Client: The target is the C-terminal OB-fold domain of a ChsH2 protein from Betaproteobacteria, and the binder is a nanobody of 120 residues.
Target sequence: MYVAPYPLWSPEPDAGLLASRAADTGELIFPAFPDASPLAARHAPVALPSIGEVYSFTVIHPTAKSGLAPYALGYVDLPGPVRIFGRLQGKARPAIGERYRAVPDEQFGYVFEAVEGASA
Starting nanobody, the first parent sequence: DVQLVESGGGLVQPGGSLRLSCAASGDTFNIRYMGWYRQAPGKQRELVATISSFGSIYYADSVKGRFTISRDNAKNTVYLQMNSLRPEDTAVYYCNAVVERSIFDNTRYWGQGTLVTVSS

The predicted pose of the binder on its target:
């Protein structure tokens, strides 16, 4: 089970990964700053849009003895952009530029699921 | 460095339309994202729309269906067509470009802003 020091996700209905938005520039930083951070005073929490595009990835091929299926890891750019590392699921092989949605995950806190079609 | 020049702002009545333009010049080779932010008085700058070099488009929920972003790659120019304008769309609109130098090193450039006022 992944345990974060602060919630990774905004509450519903506006569920999304939480970032800090800089008051002066509007730039976004993930993960959001904890309230105790000196930086929190100049930032506001904001839920990120959940659909982004793959920047880069790799597919891990565990040994045959492990019995584990291949899986993908990579970076997804959520709008902003904010570049976030995570597990890529829903297709055997991702492609750079392809659309993925951040979704909650009990093991990893979040994963990225492939979005069918050109836009979601 | 990248220079961004916005145009197209002005005063318009509710329900009206405006088209913003942003031309990029200088070291435009590695522009990964172009887009629009806006900042109303006393509020934080917020993301309005982006378009990636792969053509992926994002709109903030508040403008979806009313605004359209497009890009002319030959001119390194991005456009924001704003229809059905509302008083809450009143803000300084900033063009931005994100130049990628490496996977972990992005530089964000901003234009000077163009004022859009929606008022009777």
């Amino acid at each position: 089970m992944y345990v974060a020091p602060y919630p990774l996700w905004s509450p519903e209905p506006d569920a999304g990964l939480l970032a800090s938005r800089a008051a002066d520039t509007g730039e976004l930083i993930f993960p959001a700053f904890p309230d105790a951070s000196p930086l929190a005073a100049r930032h506001a929490p904001v839920a990120l849009p959940s659909i982004g595009e793959v920047y880069s990835f790799t597919v891990i091929h565990p040994t045959a003895k492990s019995g584990l299926a291949p899986y993908a890891l990579g970076y997804v750019d959520l709008p902003g952009p904010v570049r976030i590392f995570g597990r890529l699921q829903g297709k055997a092989r991702p492609a750079i530029g392809e659309r993925y949605r951040a979704v909650p995950d009990e093991q990893f806190g979040y994963v990225f699921e492939a979005v069918e079609g050109a836009s979601a | 460095d990248v220079q961004l020049v916005e145009s197209g702002g002005g005063l318009v009545q509710p329900g009206g339309s405006l088209r913003l333009s942003c031309a990029a010049s200088g070291d435009t080779f590695n522009i990964r994202y172009m887009g629009w932010y806006r900042q109303a008085p006393g509020k934080q700058r917020e993301l309005v729309a982006t378009i990636s070099s792969f053509g992926s488009i994002y709109y903030a929920d508040s403008v979806k269906g009313r605004f359209t972003i497009s890009r002319d790659n030959a001119k390194n120019t991005v456009y924001l067509q704003m229809n059905s304008l509302r008083p809450e769309d009143t803000a300084v609109y900033y063009c931005n470009a994100v130049v990628e130098r490496s996977i972990f090193d992005n530089t964000r450039y901003w234009g000077q802003g163009t004022l859009v006022t929606v008022s009777s």
What does the site look like?

Consultant: It mixes strands and loops. Target residues Y55 and Y75 offer aromatic surface, P49, P79 and P81 offer flat greasy patches, and charge comes from acids E27, E53 and D77 and from arginines R83 and R99. Numbering runs sequentially along each chain. Everything here, poses and binding calls alike, is computed from predicted structures; nothing is measured.

Client: Start with the mutant Y33L+F54L+S56R. In the parent sequence, CDR1 Y33 hydrogen-bonds to target E53 and D77 and packs against D77 and P81. In CDR2, F54 packs on E53, I96 and G97, and S56 hydrogen-bonds to E53. Is it predicted to bind more tightly than the parent sequence?

Consultant: No; predicted binding is weaker. The mutant's pose is too uncertain to read new contacts from. A likely factor is the loss of two aromatic rings, since leucine offers less flat surface, but the three substitutions are not separated.

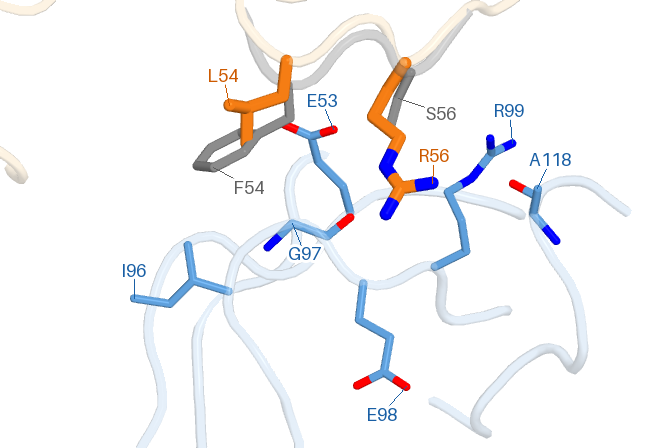
Binder substitutions S56R and F54L near target E53, I96, G97 and R99, with old side chains gray, new ones orange and the target blue. The close-ups each come from a single predicted structure, whose polar contacts are dashed; the text goes by what most predictions agree on, which may be fewer bonds.

Client: Next, F54V+E100Q, on the same parent sequence. F54 has the contacts just described. E100, in CDR3, packs on and hydrogen-bonds to target Y55 and forms a salt bridge with R83. Stronger binder, weaker binder, or no change?

Consultant: Weaker binder, by prediction. Again the modelled pose can't be trusted for detail. Valine is much smaller than phenylalanine, and neutral glutamine cannot form a salt bridge with R83. Either loss could contribute.

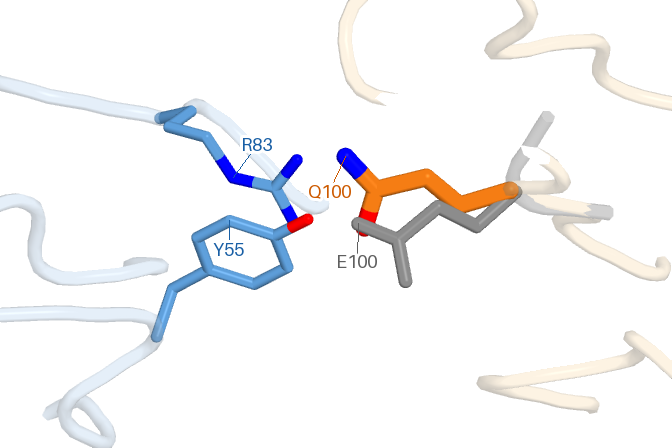
Binder substitution E100Q beside target Y55 and R83.

Client: Then F54Y+R108Y. F54 sits over E53, I96 and G97. R108, in CDR3, packs on target E27 and hydrogen-bonds to the backbone of G80. Is predicted binding increased, decreased, or unchanged?

Consultant: Decreased. No reliable placement comes out of the model, and the old contacts don't explain the drop: tyrosine at 54 keeps an aromatic ring, and nothing here tests R108Y alone.

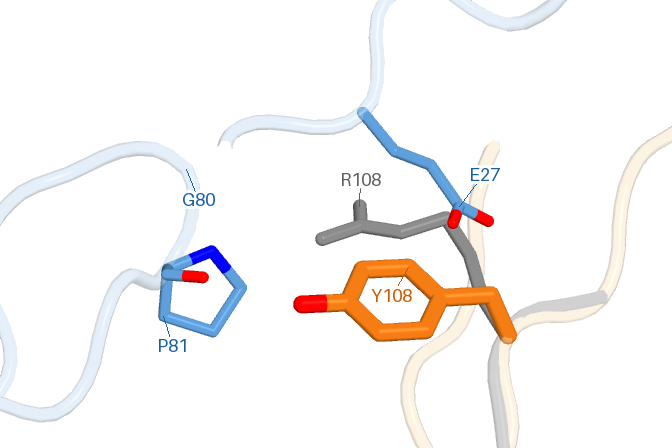
Binder substitution R108Y near target E27, G80 and P81.

Client: Now F54D+Y58L+S102V. Besides F54, this alters CDR2 Y58, which packs on target P49 and P79, and CDR3 S102, which has only slight contact with Y55 and R83. Is the mutant predicted to bind less well than the parent sequence?

Consultant: Yes, less well. The new contacts can't be read with confidence. Aspartate probably sits badly at 54, because it swaps a ring for a negative charge close to acidic E53. Y58L also gives up a ring facing two prolines.

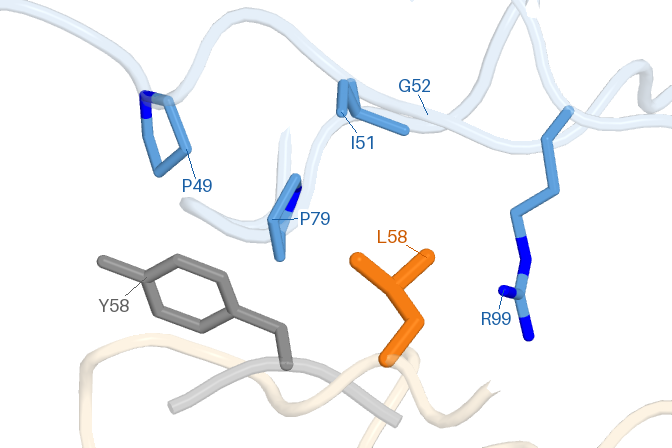
Binder substitution Y58L near target P49 and P79.

Client: What about Y33G+Y58R? Y33 bonds to E53 and D77 and packs on D77 and P81; Y58 lies on P49 and P79. Is the pair predicted to be favourable or unfavourable?

Consultant: Unfavourable. The predicted arrangement is again unsettled. Both substitutions remove an aromatic side chain, and glycine leaves nothing at all to fill the space at 33, so lost packing is a reasonable inference.

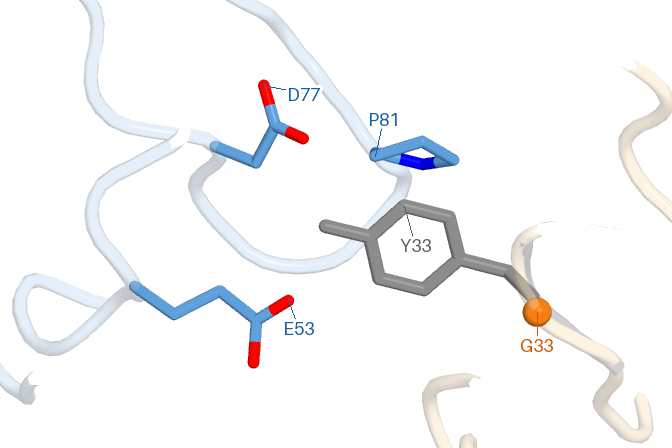
Binder substitution Y33G near target E53, D77 and P81.

Client: Consider R32K+I57P. CDR1 R32 packs on target Y55, with its positive charge close to that of R83. I57, in CDR2, only grazes R99. What is predicted for complex formation?

Consultant: It is predicted to be disfavoured. The model doesn't settle on a dependable pose. The contacts offer no clear reason: lysine keeps the positive charge, and I57 had little contact to lose.

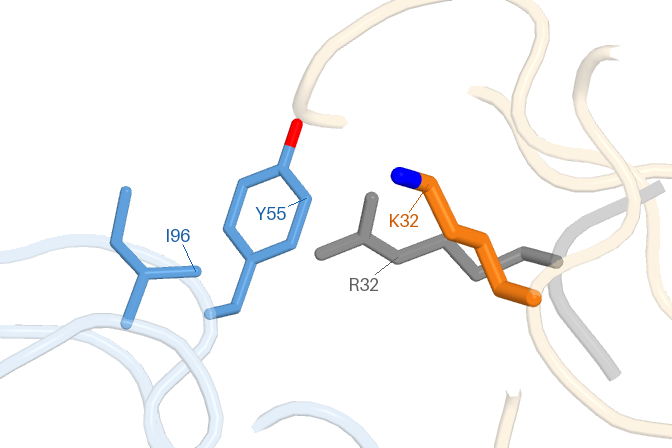
Binder substitution R32K near target Y55 and I96.

Client: Next is Y33H+I57F+I103P. Y33 and I57 are as described. I103, in CDR3, packs on target Y55 and Y75, and its backbone hydrogen-bonds to R83. Does this mutant bind more tightly than the parent sequence, by prediction?

Consultant: No, it is expected to bind more weakly. Its interface is not resolved well enough to describe. Histidine has a smaller ring than tyrosine, which may cost packing at 33, though the other two substitutions could matter as much.

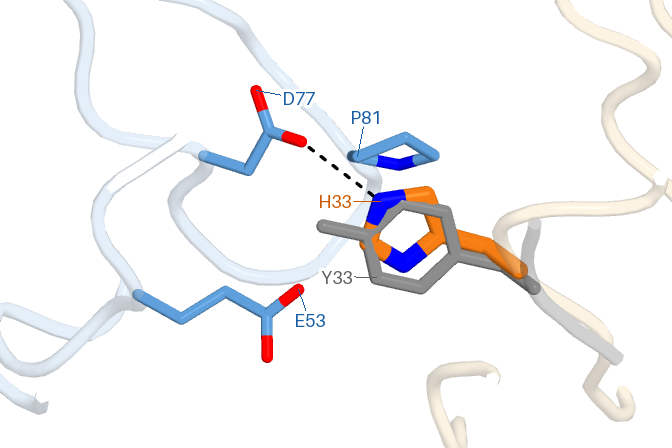
Binder substitution Y33H near target E53, D77 and P81.

Client: Two neighbours in CDR3 change in I103L+F104L. I103 touches Y55 and Y75 and has the backbone bond to R83; F104 packs on Y75. Which bin: stronger, weaker, or no change?

Consultant: The weaker bin, as predicted. The pose is uncertain, and the contacts don't settle the cause. Leucine is about the size of isoleucine, while F104L removes a ring; the two are not tested apart.

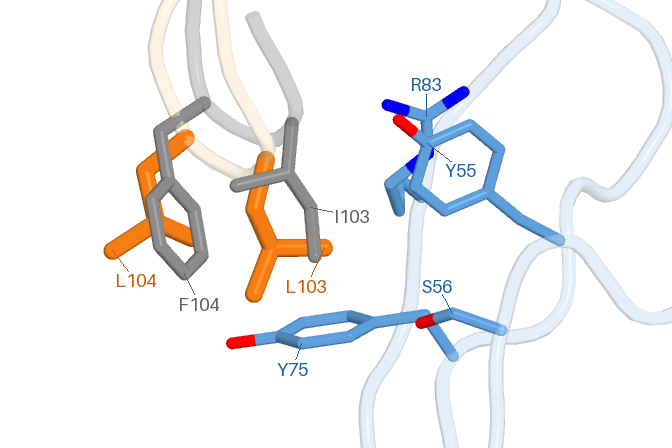
Binder substitutions I103L and F104L near target Y55, Y75 and R83.

Client: Then S56T+Y58T+N106H. S56 hydrogen-bonds to E53, Y58 packs on P49 and P79, and CDR3 N106 has only a slight contact with R83. How would you classify the predicted effect?

Consultant: As decreased binding. No trustworthy set of new contacts emerges. The likeliest cost is at 58, where small threonine replaces a broad aromatic ring against the prolines. S56T at least keeps a hydroxyl.

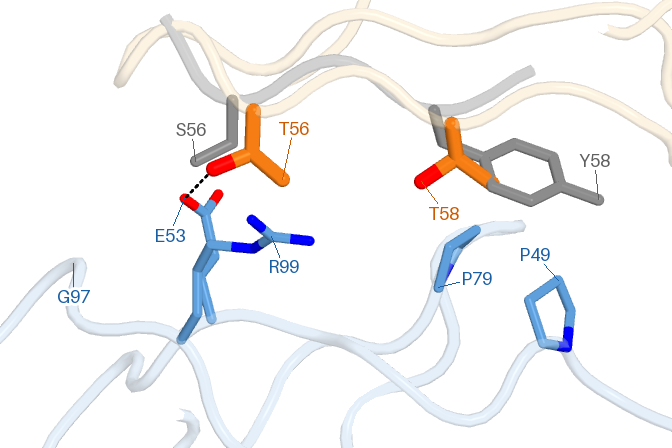
Binder substitutions S56T and Y58T near target P49, E53, P79 and R99.

Client: Now Y33W+S102A+R108S. Y33 reaches E53, D77 and P81, S102 contributes little, and R108 packs on E27 and bonds to the backbone of G80. Is this mutant predicted to bind less well?

Consultant: Yes, less well than the parent sequence. Its modelled pose is too doubtful to interpret. Tryptophan keeps a large ring at 33, so ring loss is no explanation there, and the contacts don't show which substitution is responsible.

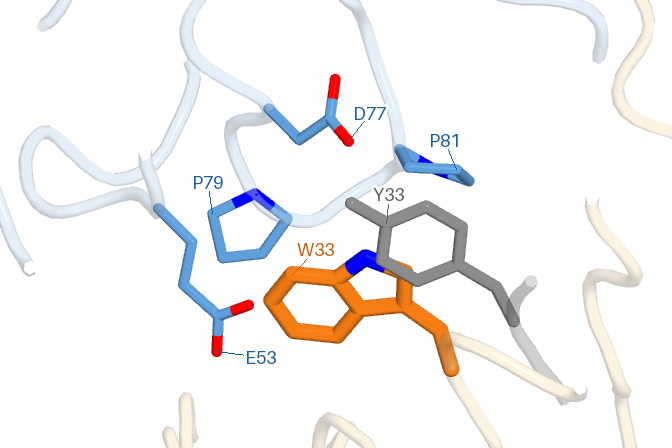
Binder substitution Y33W near target E53, D77, P79 and P81.

Client: What of R32G+Y58W+I103L? R32 packs on Y55 near R83, Y58 covers P49 and P79, and I103 packs on Y55 and Y75 with its backbone bonded to R83. Favourable or unfavourable?

Consultant: Predicted unfavourable. The new contacts remain unclear. Y58W preserves an aromatic side chain, so the trouble may lie at 32 or 103, but nothing isolates either.

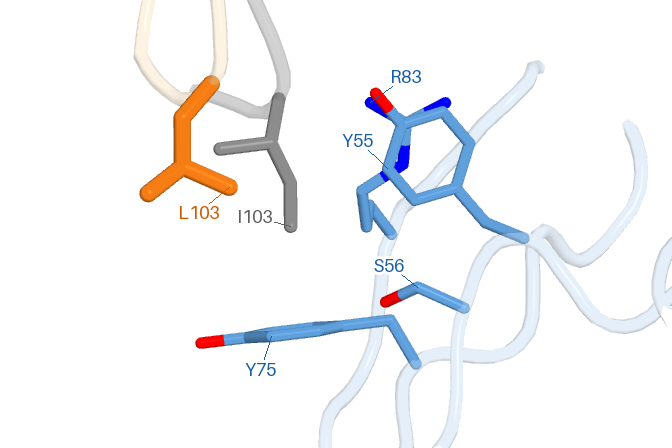
Binder substitution I103L near target Y55, Y75 and R83.

Client: Next, F54Y+Y58W+I103F. The old residues are F54 on E53, I96 and G97; Y58 on P49 and P79; and I103 on Y55 and Y75, with its backbone bond to R83. What is predicted for complex formation?

Consultant: It is predicted to be favoured, and this mutant becomes the parent sequence. Y54 packs on I96 and G97, W58 stays on P49 and P79, and F103 packs on Y55, Y75 and R83 while its backbone bonds to Y55. Elsewhere, V98 loses P81, E100 its hydrogen bond to Y55, and F104 its packing on Y75. An aromatic ring at 103 plausibly suits the two target tyrosines, but credit can't be divided among the three.

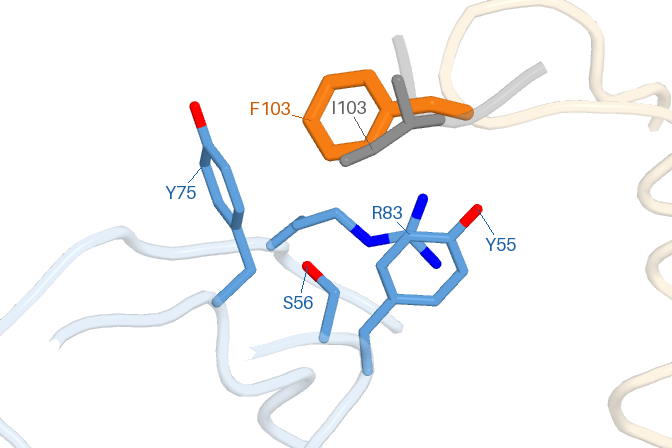
Binder substitution I103F near target Y55, Y75 and R83.

Client: From that parent sequence, take Y33F+Y54W+W58Y. Y33 bonds to E53 and D77 and packs on D77 and P81, Y54 packs on I96 and G97, and W58 on P49 and P79. Does it bind more tightly in the prediction?

Consultant: No; predicted binding is far weaker. The pose gives no secure contacts. All three positions remain aromatic, so simple ring loss can't be the cause, and the contacts don't say which swap does the damage.

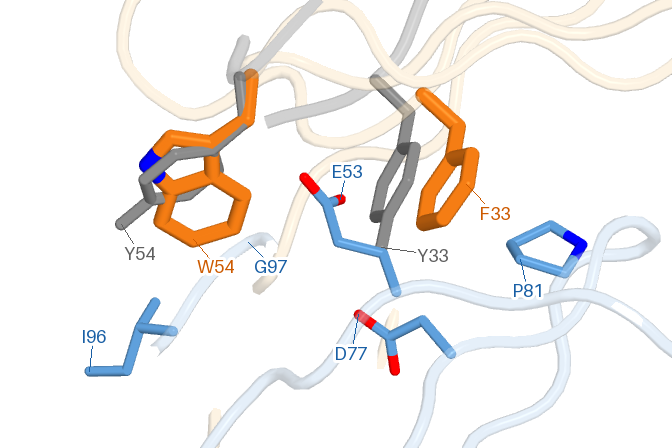
Binder substitutions Y33F and Y54W near target E53, D77, P81, I96 and G97.

Client: Now Y33W+S56T, still on the parent sequence with Y54, W58 and F103. Y33 has its bonds to E53 and D77 and its packing on D77 and P81; S56 bonds to E53. Stronger, weaker, or no change?

Consultant: Stronger binder, by a large predicted margin, so both substitutions are carried forward. W33 packs on P79 and P81, and T56 hydrogen-bonds to both E53 and R99. V98 regains P81 and E100 its bond to Y55, though E100 also sits near like-charged D77. L47 loses P79 and Y54 loses I96. Tryptophan's larger aromatic surface probably suits the prolines, but the pair is not separated.

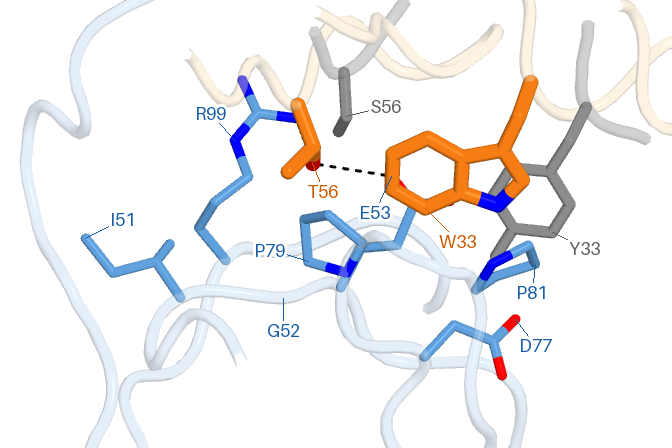
Binder substitutions Y33W and S56T near target E53, P79, P81 and R99.

Client: With those in place, consider F103Y+N106D. F103 packs on Y55, Y75 and R83 and has a backbone bond to R83, while N106 has no lasting target contact. Is predicted binding increased, decreased, or unchanged?

Consultant: Increased, and the mutant becomes the parent sequence. Y103 packs on target Y55 and S56 and hydrogen-bonds to S56. D106 forms a salt bridge with R83, replacing the one E100 gives up. R32 gains packing on Y55, W33 on D77 and Y37 on G26. Opposite charge facing R83 is a plausible benefit, though the two substitutions arrive together.

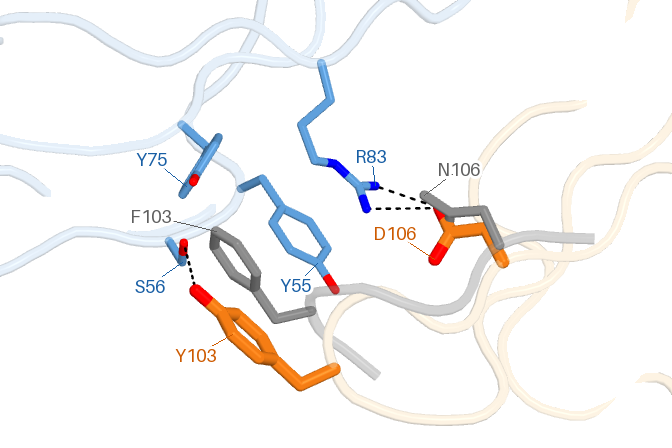
Binder substitutions F103Y and N106D near target Y55, S56, Y75 and R83.

Client: Next, S52G+F104L. S52, in CDR2, hydrogen-bonds to E53. F104 packs on Y55, Y75 and R83, and its backbone bonds to Y55. Is the mutant predicted to bind less well than the parent sequence?

Consultant: No, about as well, so the parent sequence stays. G52 is left with a faint contact to E53. L104 keeps the backbone bond and the packing on both tyrosines, but not on R83. W33 gains a hydrogen bond to D77 and T56 a backbone bond to E53, while R32 loses its salt bridge with E53 and R45 its packing on T25. These gains may offset the losses.

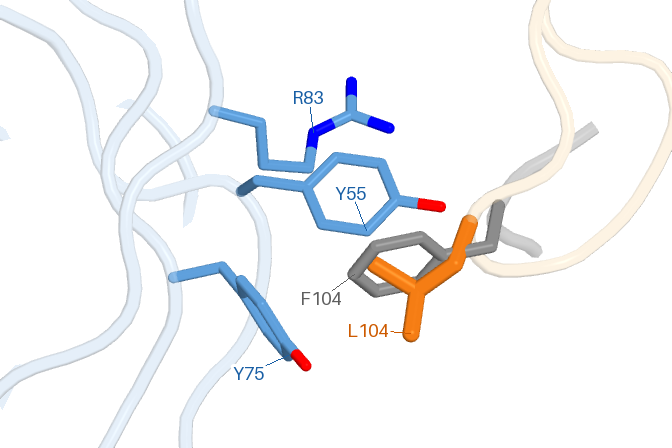
Binder substitution F104L near target Y55, Y75 and R83.

Client: Then R32L+R108S. R32 forms salt bridges with E53 and D77 and packs on Y55, close to R83. R108 packs on and salt-bridges E27, and bonds to the backbones of G80 and P81. Favourable or unfavourable?

Consultant: Neither; it looks neutral in the prediction, and the parent sequence stands. L32 has only slight contact with Y55, D77 and R83, and S108 has no steady one. Framework residues Y37, Q44 and R45 also lose their packing on G26, A23 and T25. So many losses with so little effect is something the contacts don't explain.

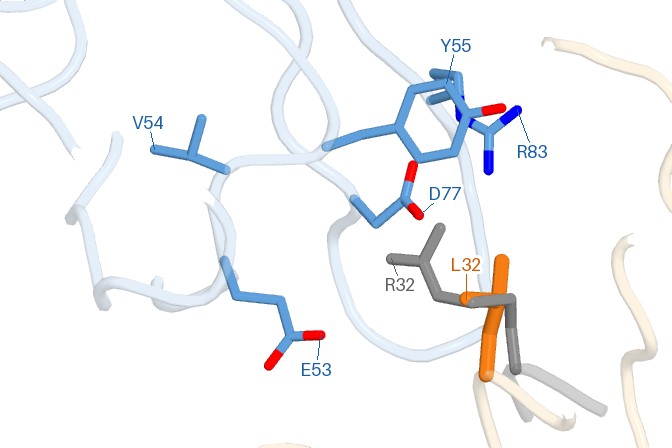
Binder substitution R32L near target E53, Y55, D77 and R83.

Client: What about G55W+Y103F? CDR2 G55 has a backbone hydrogen bond to R99, and Y103 packs on Y55 and S56 and bonds to S56. What is predicted for complex formation?

Consultant: It is predicted to be essentially unaffected, and the parent sequence is kept. W55 retains the backbone bond to R99. F103 still packs on Y55 and S56 but loses the hydrogen bond. The ring may matter more than the hydroxyl at 103, unless W55 is compensating.

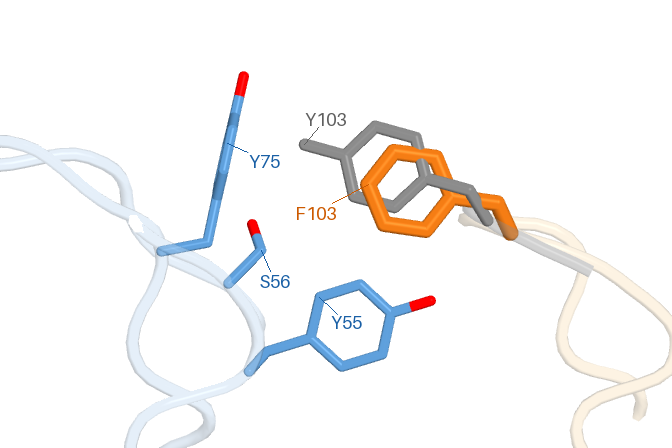
Binder substitution Y103F near target Y55, S56 and Y75.

Client: And Y54L+Y103A? Y54 packs on E53, I96 and G97, with a backbone bond to R99; Y103 is as before. Does this mutant bind more tightly, by prediction?

Consultant: No; it is predicted to bind far less tightly, and the parent sequence stays. L54 packs only on E53. A103 keeps some packing on Y55 and gains a backbone bond to R83, and E100 regains its salt bridge there. But W33 loses D77, and F104 loses both its packing on and its backbone bond to Y55. Removing two aromatic rings at once is the likely cause, with the shares unknown.

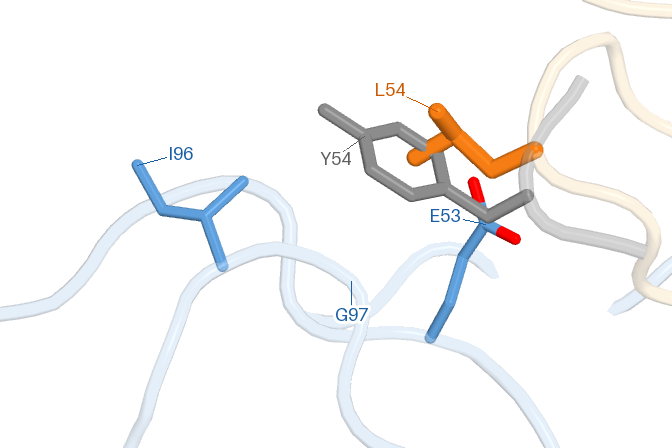
Binder substitution Y54L near target E53, I96 and G97.

Client: Which design stands as the overall best?

Consultant: The mutant carrying F103Y+N106D. Relative to the start it has Y33W, F54Y, S56T, Y58W, I103Y and N106D, and its predicted binding is far stronger.
Final nanobody sequence: DVQLVESGGGLVQPGGSLRLSCAASGDTFNIRWMGWYRQAPGKQRELVATISSYGTIWYADSVKGRFTISRDNAKNTVYLQMNSLRPEDTAVYYCNAVVERSYFDDTRYWGQGTLVTVSS

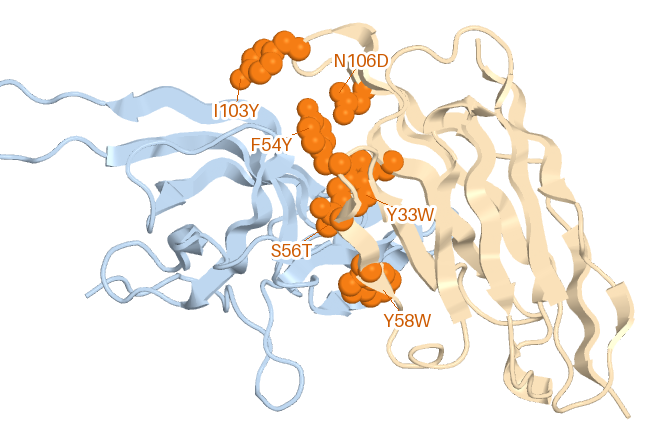
The whole final complex, with the target pale blue, the binder pale orange and the side chains that differ from the start as orange spheres.

Client: So what does this target want from a binder?

Consultant: The predictions favor broad aromatic side chains at four binder positions. W33 covers P79 and P81, Y54 lies on I96 and G97, W58 covers P49 and P79, and Y103 sits against Y55. Smaller or non-aromatic replacements there appear only in mutants predicted to be weaker. Aromaticity is not enough, though: the Y33F+Y54W+W58Y mutant falls far behind, and W33, Y54 and W58 each also occur in a weaker combination.

Around the rings, polar groups should match the target's charges. A small hydroxyl residue at 56 can serve E53 and R99, and an acid at 106 can face R83. The support is modest, since T56 and D106 each arrive with a partner substitution.

Some contacts look more dispensable than they appear. R32L+R108S and S52G+F104L leave the prediction about level, so those positions seem tolerant in the final background, although R32 and R108 do pair with target acids.

What to avoid is a negative charge at 54 beside E53, glycine at 33, and small side chains at 58 or 103. Each of these was seen only alongside other substitutions, so they are cautions, not rules.